# Antibody substitutions against a Thiobacillus Nif11 family protein

The starting design was an antibody Fv, a pair of heavy and light variable domains, and it had no reliably modelled position on its target. That target was a Nif11 family protein from Thiobacillus sp., possibly just one domain of it.

Target sequence: MLKAALERDTQNRPFEKSIKQFGEIVMAEPALLAKLEETRDANSFIATYCKLASEKGIHFTPDDMRIVVQEQKQGSNWVIPKAVLNIVRERF

Starting design: VH: EVQLLESGGGLVQPGGSLRLSCAASGFTLSDYEMNWVRQAPGKGLEWVSSIKNKNGKTYYADSVKGRFTISRDNSKNTLYLQMNSLRAEDTAVYYCAGSVLSIEAYVWGQGTTVTVSS VL: DIQMTQSPSSLSASVGDRVTITCRSSQRISDFLNWYQQKPGKAPKLLIFVADTLLSGVPSRFRGSGSETDFTLTISGLQPEDSATYYCQQFRSDSWTFGGGTKVEIK

Predicted complex (target, then binder):
């Protein structure tokens, strides 16, 4: 039952699993977090997040990220780790 | 639906003043960093000024520092550029631009023309 | 200030050609560089964000590359509608800096 619900959620928005997966890598690698901290605005953060994820073999699009960021800005979704978002939240 | 519309350009003598406006629609202007960029006739793009979304901190190109002031009025959803002590080299089309989440990367206005001439 | 040196200042090429525009920064800017297309009488249009991210609706013949100080915009298979002036722009610092522009003309 729980596994089937998680699989349905992944099939509806498969990019959320990928975005969350990369967020966990960012939390483990200070160099990635430092790079994300250099971004000036929401759109450059989104582009950089996608690019760094792709270098780790994890793929999602800027449009996927805009959905997630908008929802997290409203407090309704925690796909990107709070620690990452807190460091760059002045962008959002 | 997302738009920026500049206004307030015109002909002014050297030493004069103008205030440019940039009305934003389809998004809340104070949520984003906003910029003024200018282009003199037949020349390239030159950044003029920016205002940060959160702390409201302002930045200026050396060529305009002390003479121009960027500001915003959140109740009117409008960005401003107060231009004082105008010089002939300030003659340009002035654009406002911002990094808006609902638009991929940047939205730009169509520009307003400032001519500084005797 | 971070200075951006763009070359060439102009070029003339035929439909179908591969053209290359370069931009060099005076300081390391990581990949925080944009490419714009501007047609006469129009506002600049962003083509490429953060060195190599192609915006949606921009033809795939446009490609950005480079990092740190050396950046390239490549148009593979030049089309008549690509006649425009192209600008690079750094946004690494709190101030923006644009390159001097490259005017691309179709023979």
């Amino acid at each position: 039952m729980l596994k089937a619900a998680l699989e349905r959620d992944t099939q509806n928005r498969p990019f959320e699993k990928s975005i969350k997966q990369f967020g966990e890598i960012v939390m483990a690698e200070p160099a990635l977090l430092a790079k994300l901290e250099e971004t000036r605005d929401a759109n450059s953060f989104i582009a950089t997040y996608c690019k760094l994820a792709s270098e780790k073999g994890i793929h999602f699009t800027p449009d996927d990220m805009r959905i997630v960021v908008q929802e997290q800005k409203q407090g309704s979704n925690w796909v990107i780790p709070k620690a990452v978002l807190n460091i760059v939240r002045e962008r959002f | 639906e997302v738009q920026l519309l500049e206004s307030g350009g015109g002909l002014v003598q050297p030493g004069g003043s103008l205030r440019l406006s940039c009305a934003a629609s389809g998004f809340t202007l104070s949520d984003y960093e906003m910029n003024w960029v200018r282009q003199a006739p037949g020349k390239g793009l030159e950044w003029v000024s920016s205002i940060k979304n959160k702390n409201g901190k302002t930045y200026y190109a050396d060529s305009v520092k002390g003479r121009f002031t960027i500001s915003r009025d959140n109740s009117k959803n409008t960005l401003y550029l107060q231009m004082n002590s105008l010089r002939a080299e300030d003659t340009a089309v002035y654009y406002c631009a911002g990094s808006v989440l609902s638009i991929e990367a940047y939205v730009w206005g169509q520009g307003t023309t400032v001519t500084v001439s005797s | 200030d971070i200075q951006m040196t763009q070359s060439p200042s102009s070029l003339s090429a035929s439909v179908g050609d591969r053209v290359t525009i370069t931009c060099r920064s005076s300081q390391r800017i990581s990949d925080f560089l944009n490419w714009y297309q501007q047609k006469p009488g129009k506002a600049p249009k962003l083509l490429i964000f953060v060195a190599d991210t192609l915006l949606s609706g921009v033809p795939s013949r446009f490609r950005g590359s480079g990092s740190e100080t050396d950046f390239t915009l490549t148009i593979s298979g030049l089309q008549p509608e690509d006649s425009a002036t192209y600008y690079c722009q750094q946004f690494r610092s709190d101030s923006w800096t644009f390159g001097g522009g490259t005017k691309v003309e179709i023979k």

Nothing here was made or assayed, so all structures and binding outcomes are computed. Each design was compared with the baseline, the best design up to that point. Numbering is sequential along each chain, rather than by an antibody scheme. Binder residues are marked heavy or light, and other residues belong to the target.

## Design 1: heavy E33D and light R92L

Heavy E33D in CDR-H1, with light R92L in CDR-L3, was predicted to diminish binding. One substitution shortened an acidic side chain and the other removed a positive charge. The pose was uncertain before and after, so contacts could not explain the result.

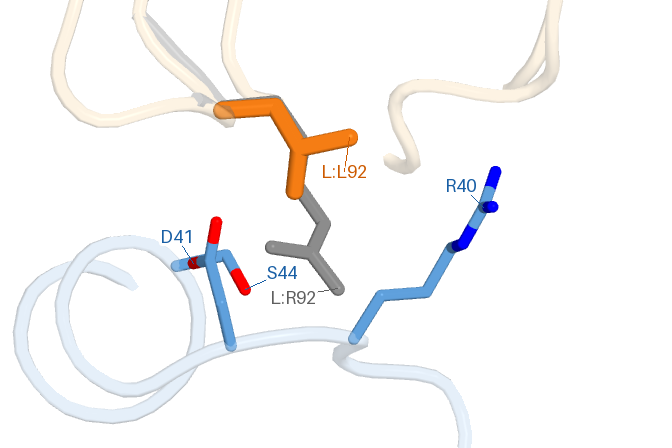
Light R92L near target Arg40, Asp41 and Ser44, with the old binder overlaid on the new pose, the old side chain gray, the new one orange and target residues blue. Only one of the repeated predictions is pictured each time, with dashes for its possible hydrogen bonds; some don't hold up in repeat predictions, and the text doesn't count them.

## Design 2: heavy L101N and light F49N

Combining heavy L101N in CDR-H3 with light F49N in the framework was computed to be unfavorable. Both replaced hydrophobic side chains with a small polar amide. With the Fv still lacking a dependable placement, the loss could not be traced to any contact.

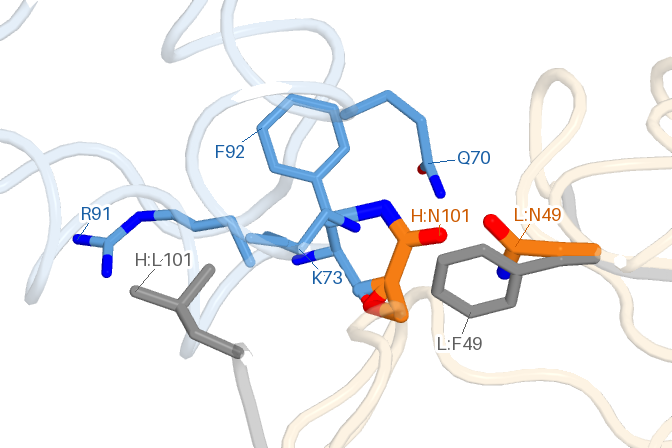
Heavy L101N and light F49N with target Gln70, Lys73, Arg91 and Phe92, the old binder overlaid on the new pose.

## Design 3: heavy S99P and light S95N

Heavy S99P in CDR-H3 and light S95N in CDR-L3 together diminished predicted binding. Proline restricts the backbone and lacks serine's hydroxyl, but the pose remained unresolved and offered no explanation. The starting design stayed the baseline.

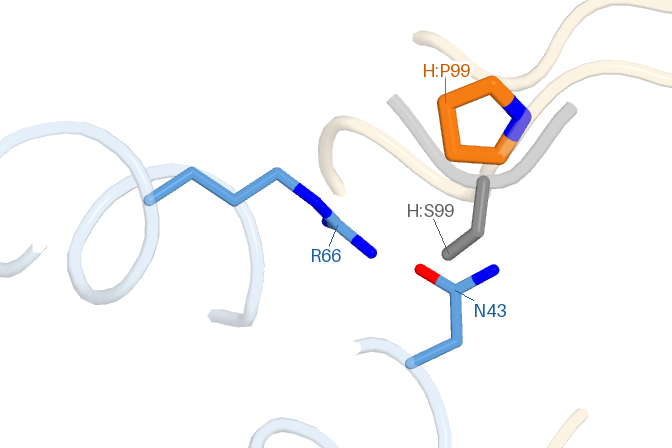
Heavy S99P near target Asn43 and Arg66, with the old binder superimposed on the new pose.

## Design 4: heavy A105G

Heavy A105G, in CDR-H3, was predicted to boost binding. The Fv now took a defined pose, with the backbone of heavy Gly105 hydrogen-bonded to Asn43 in a target helix. Losing the methyl group may have let the loop bend more freely or approach more closely. This design became the baseline.

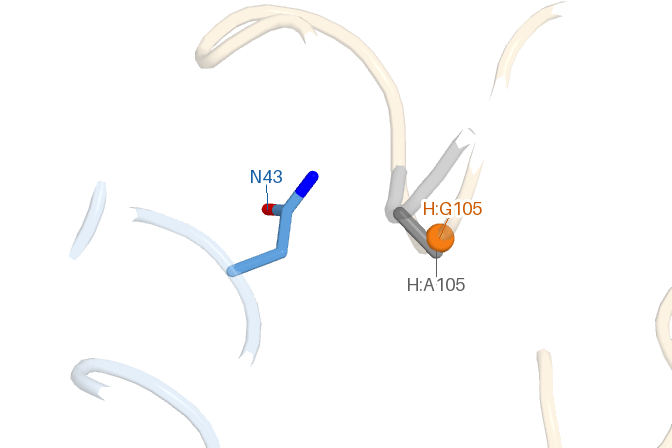
Heavy A105G beside target Asn43.

## Design 5: heavy I103Q

Heavy I103Q, also in CDR-H3, left predicted binding about the same. Isoleucine and glutamine both hydrogen-bonded to target Asn43 through the backbone, which probably explains why the side chain mattered little. The baseline was retained.

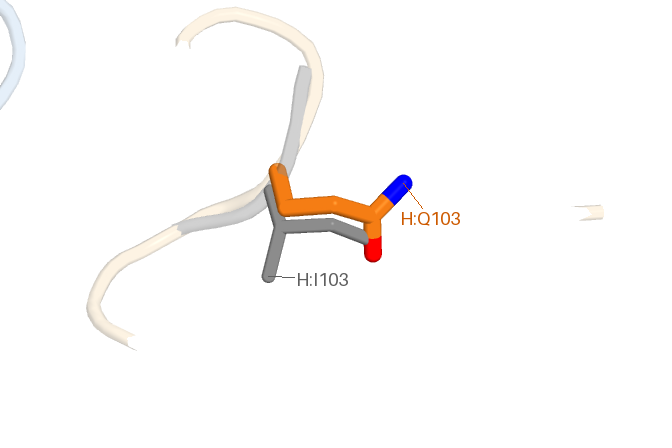
Heavy I103Q, with no target residue near enough to be drawn.

## Design 6: light T53F

In CDR-L2, light T53F was computed to be neutral. Threonine had grazed target Ala47, whereas the larger phenylalanine rested against Pro62. The backbone of light Val50 also gained a hydrogen bond to Lys51. These contacts brought no clear advantage, and the substitution was set aside.

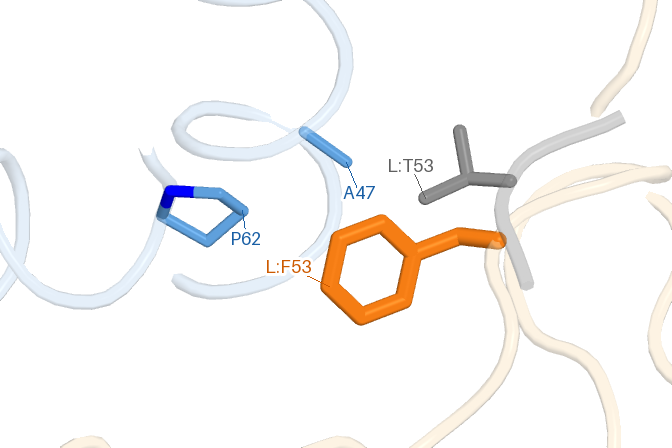
Light T53F with target Ala47 and Pro62.

## Design 7: light F32W

Light F32W, in CDR-L1, made little difference to predicted binding. Tryptophan kept phenylalanine's contacts with target Glu38 and Thr39 and extended to Thr48, while light Val50 again bonded to Lys51. There appeared to be room for a larger ring, but the baseline did not change.

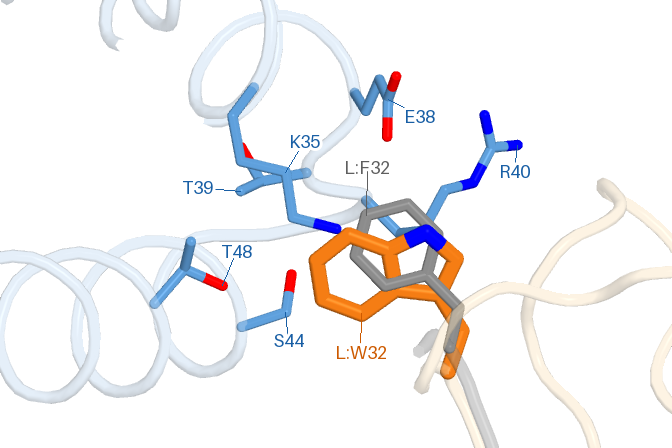
Light F32W among target Lys35, Glu38, Thr39, Arg40, Ser44 and Thr48.

## Design 8: heavy I103Q and light F91W

Pairing heavy I103Q with light F91W in CDR-L3 was computed to be unfavorable. Heavy Gln103 lost the backbone bond to target Asn43 and only brushed that residue and Arg66. Light Trp91 added Thr39 to phenylalanine's contacts with Arg40 and Ser44.

Nearby, light Phe32 traded Thr39 for Lys35, light Val50 left Ser44 and bonded to Lys51, and light Arg92 formed a salt bridge with Glu38. Since heavy I103Q alone had been neutral, the bulkier ring may have displaced its neighbors, although it was never tried separately.

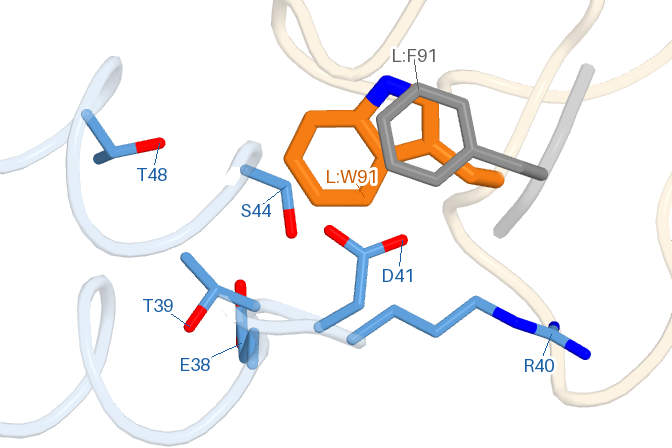
Light F91W with target Glu38, Thr39, Arg40, Asp41, Ser44 and Thr48.

## Design 9: light L55Q

A boost in binding was predicted for light L55Q, in CDR-L2. Leucine had made no lasting contact, and glutamine only skimmed target Arg66. The larger changes were in CDR-H3. Heavy Leu101 met Ala42 and made a backbone hydrogen bond to Gln70, and the backbone of heavy Ser102 bonded to Arg66. Meanwhile, heavy Ile103 lost its bond to Asn43 and heavy Glu104 left Arg66.

The benefit may therefore have been indirect, arising from a reseating of that loop. This became the baseline.

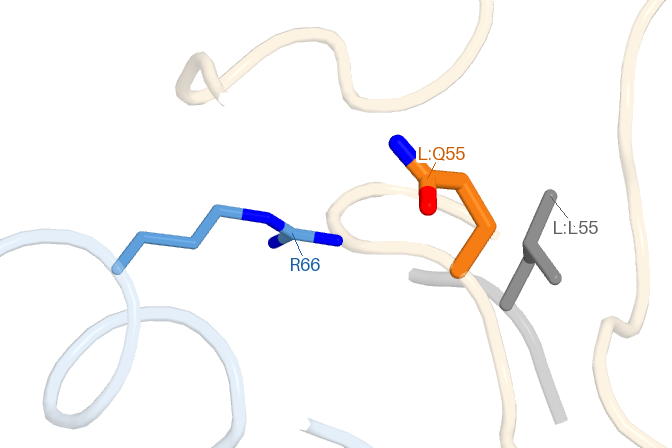
Light L55Q beside target Arg66.

## Design 10: light F32W and light T53F

Introduced together, light F32W and light T53F were computed to be favorable. Light Trp32 lay against target Thr39, Arg40 and Ser44, as phenylalanine had. Light Phe53 kept threonine's contact with Ala47 and spread onto Lys51 and Pro62, while light Val50 lost its backbone bond to Lys51.

Broader coverage by the rings plausibly helped. Each substitution had been neutral before light L55Q, however, so the gain could reflect either their combination or the changed baseline. Both were carried forward.

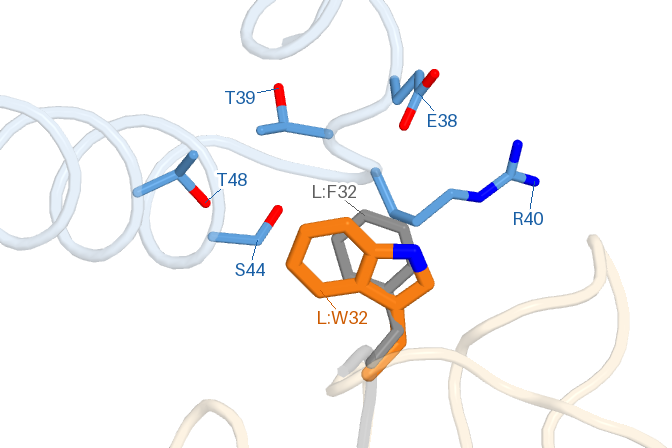
Light F32W with target Glu38, Thr39, Arg40, Ser44 and Thr48.

## Design 11: heavy L29F and heavy I103Q

Heavy L29F in CDR-H1, combined with heavy I103Q, was predicted to boost binding. Heavy position 29 had no persistent target contact with either side chain, and heavy position 103 stayed in marginal contact with Asp63 and Arg66. Elsewhere, heavy Asp31 replaced heavy Asn53 against Phe92, and heavy Leu101 settled against Arg66 and Gln70.

These shifts suggested an adjustment of the heavy loops, though neither substitution could be credited alone. Both entered the baseline.

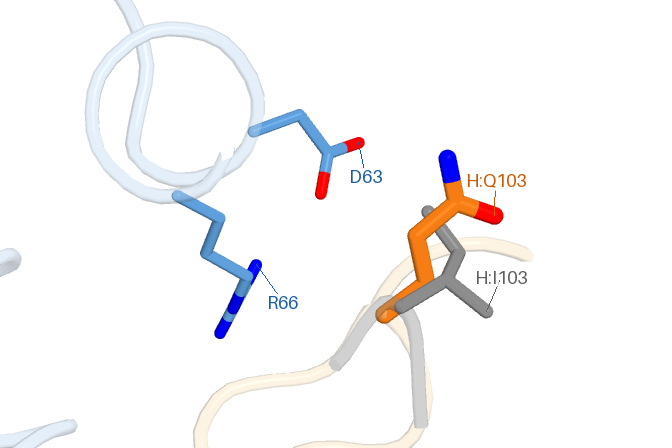
Heavy I103Q near target Asp63 and Arg66.

## Design 12: heavy K54D

Reversing a CDR-H2 charge with heavy K54D was computed to be unfavorable. Lysine had lain against target Glu90, which aspartate hardly reached. A short, negative side chain was probably a poor partner for that acidic residue, and the baseline kept lysine.

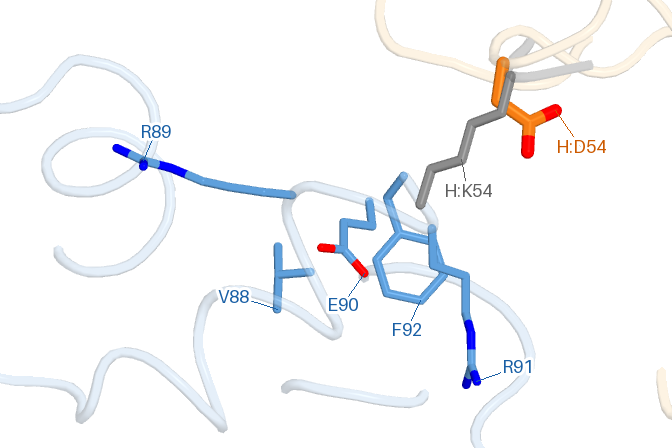
Heavy K54D with target Val88, Arg89, Glu90, Arg91 and Phe92.

## Design 13: heavy S102R

Predicted binding was essentially unchanged by heavy S102R, in CDR-H3. Both residues hydrogen-bonded to target Arg66 through the backbone, an interaction that apparently tolerated very different side chains. Serine stayed in the baseline.

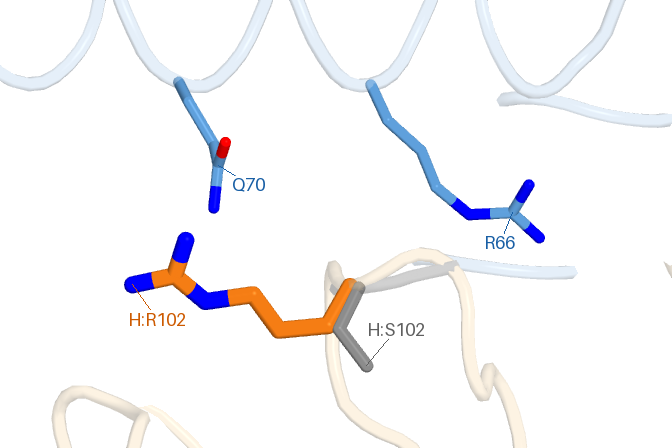
Heavy S102R near target Arg66 and Gln70.

## Design 14: heavy Y106R

Heavy Y106R, in CDR-H3, was predicted to diminish binding sharply. Tyrosine had hydrogen-bonded to target Asp41 and leaned against Asn43, but with arginine the Fv could no longer be placed reliably. Although arginine can pair with aspartate, its flexible chain apparently could not stand in for the ring and hydroxyl. The substitution was dropped.

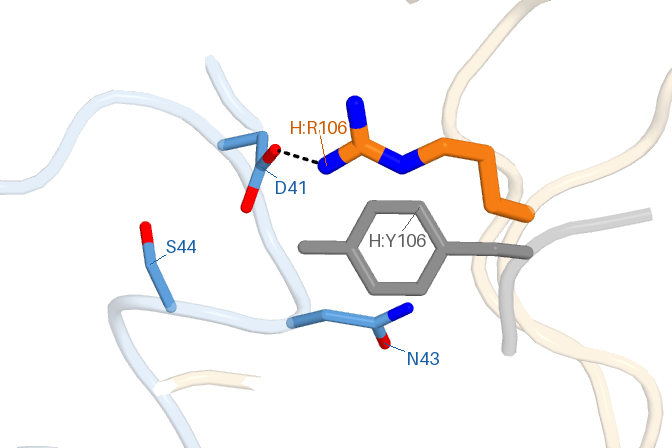
Heavy Y106R with target Asp41, Asn43 and Ser44.

## Design 15: heavy L101Y

Heavy L101Y, in the same loop, was computed to be strongly unfavorable. Leucine had nestled among target Ile46, Arg66, Val69, Gln70 and Phe92. Tyrosine kept Ile46 and Val69 but exchanged the rest for Ala42 and Lys73. Heavy Asp31 also left Phe92, and heavy Ser99 lost its hydrogen bond and packing with Asp41.

The long, rigid ring probably fitted poorly in this partly hydrophobic site and disturbed neighboring contacts. Leucine was retained.

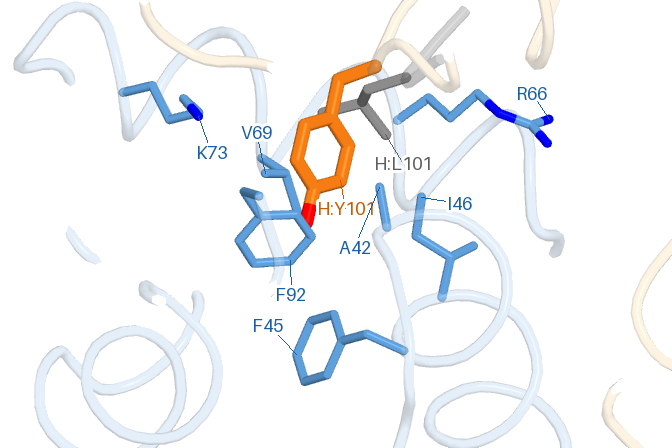
Heavy L101Y among target Ala42, Phe45, Ile46, Arg66, Val69, Lys73 and Phe92.

## Design 16: heavy D31S and heavy Y106F

A large drop in binding was predicted for heavy D31S in CDR-H1 together with heavy Y106F. Heavy Asp31 had formed a salt bridge with target Lys73 and contacted Phe92, whereas serine merely grazed Lys73 and Arg91. Heavy Phe106, lacking the hydroxyl, held neither Asp41 nor Asn43, and light Phe91 also lost Asp41.

Either missing polar interaction could have been costly, and their effects could not be separated. The baseline stood.

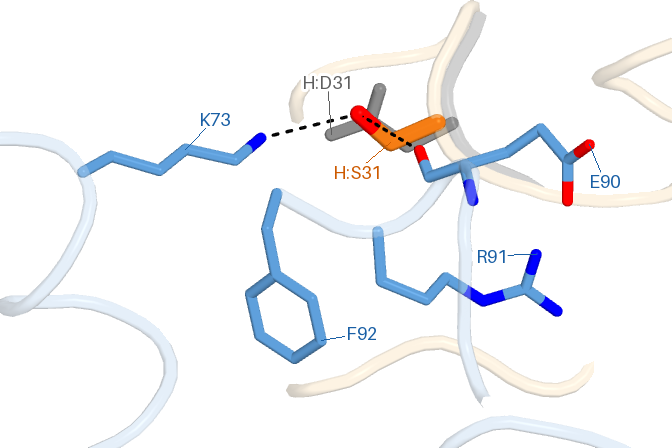
Heavy D31S with target Lys73, Glu90, Arg91 and Phe92.

## Design 17: light D52Q

Light D52Q, in CDR-L2, was computed to be roughly neutral. Aspartate's salt bridge with target Lys51 gave way to a glancing contact. That bridge seemed dispensable, perhaps because light Asp31 also paired with Lys51 in the baseline. The substitution was not adopted.

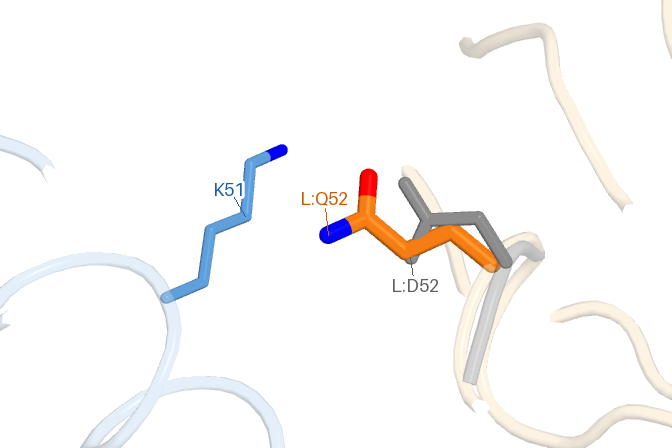
Light D52Q beside target Lys51.

## Design 18: light F91E

Light F91E, in CDR-L3, was predicted to diminish binding greatly. Phenylalanine had covered target Arg40, Asp41 and Ser44. Glutamate hydrogen-bonded to Ser44 but placed its negative charge near Asp41. Arg40 gained a salt bridge with heavy Glu33 and a hydrogen bond with heavy Ser50, yet also came near the positive heavy Lys52. Light Trp32 lost Arg40 and Ser44, and heavy Leu101 lost Ile46.

Repulsion and lost packing probably outweighed the new polar bonds, and phenylalanine was kept.

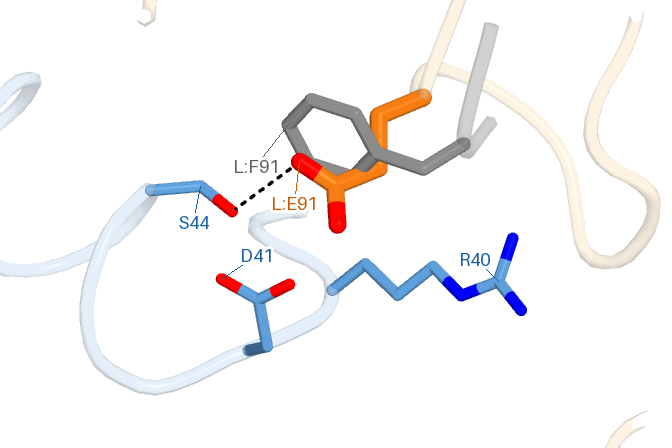
Light F91E with target Arg40, Asp41 and Ser44.

## The final design and what the target wants

Design 11 was the best overall, carrying heavy L29F, I103Q and A105G and light F32W, T53F and L55Q. Its interface was modelled with confidence, and its predicted binding was far better than that of the start.

Final design: VH: EVQLLESGGGLVQPGGSLRLSCAASGFTFSDYEMNWVRQAPGKGLEWVSSIKNKNGKTYYADSVKGRFTISRDNSKNTLYLQMNSLRAEDTAVYYCAGSVLSQEGYVWGQGTTVTVSS VL: DIQMTQSPSSLSASVGDRVTITCRSSQRISDWLNWYQQKPGKAPKLLIFVADFLQSGVPSRFRGSGSETDFTLTISGLQPEDSATYYCQQFRSDSWTFGGGTKVEIK

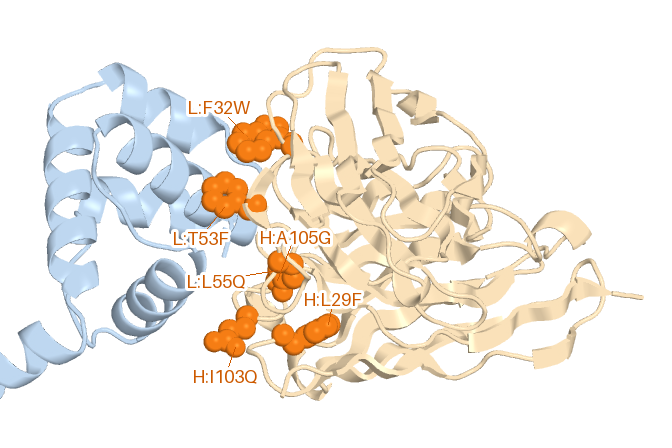
The whole final complex, with the target pale blue, the binder pale orange and side chains that differ from the start as orange spheres.

The predictions favored a CDR-H3 held closely against target Asp41 and Asn43. That meant glycine at heavy 105, tyrosine at heavy 106, and hydrogen bonds from heavy Ser99 and the backbone of heavy Val100. They favored a branched aliphatic leucine at heavy 101, facing Ile46 and Val69. Heavy 102 and 103 were more tolerant of side-chain changes.

On the light chain, the predictions favored aromatic rings: Phe91 and Trp32 over target Arg40 and Ser44, and Phe53 beside light Phe49 over Ala47 and Pro62. Glutamine was preferred at light 55, probably for indirect reasons. Among charged residues, heavy Lys54 suited target Glu90, and heavy Asp31 opposite Lys73 seemed worth keeping, though it was never changed alone. The charge of light Asp52 was optional.

The predictions argued against acidic side chains at light 91 or heavy 54, where they faced target acids, and against tyrosine at heavy 101 or arginine at heavy 106. Less certainly, they also disfavored enlarging the ring at light 91 and removing the hydroxyl from heavy Tyr106.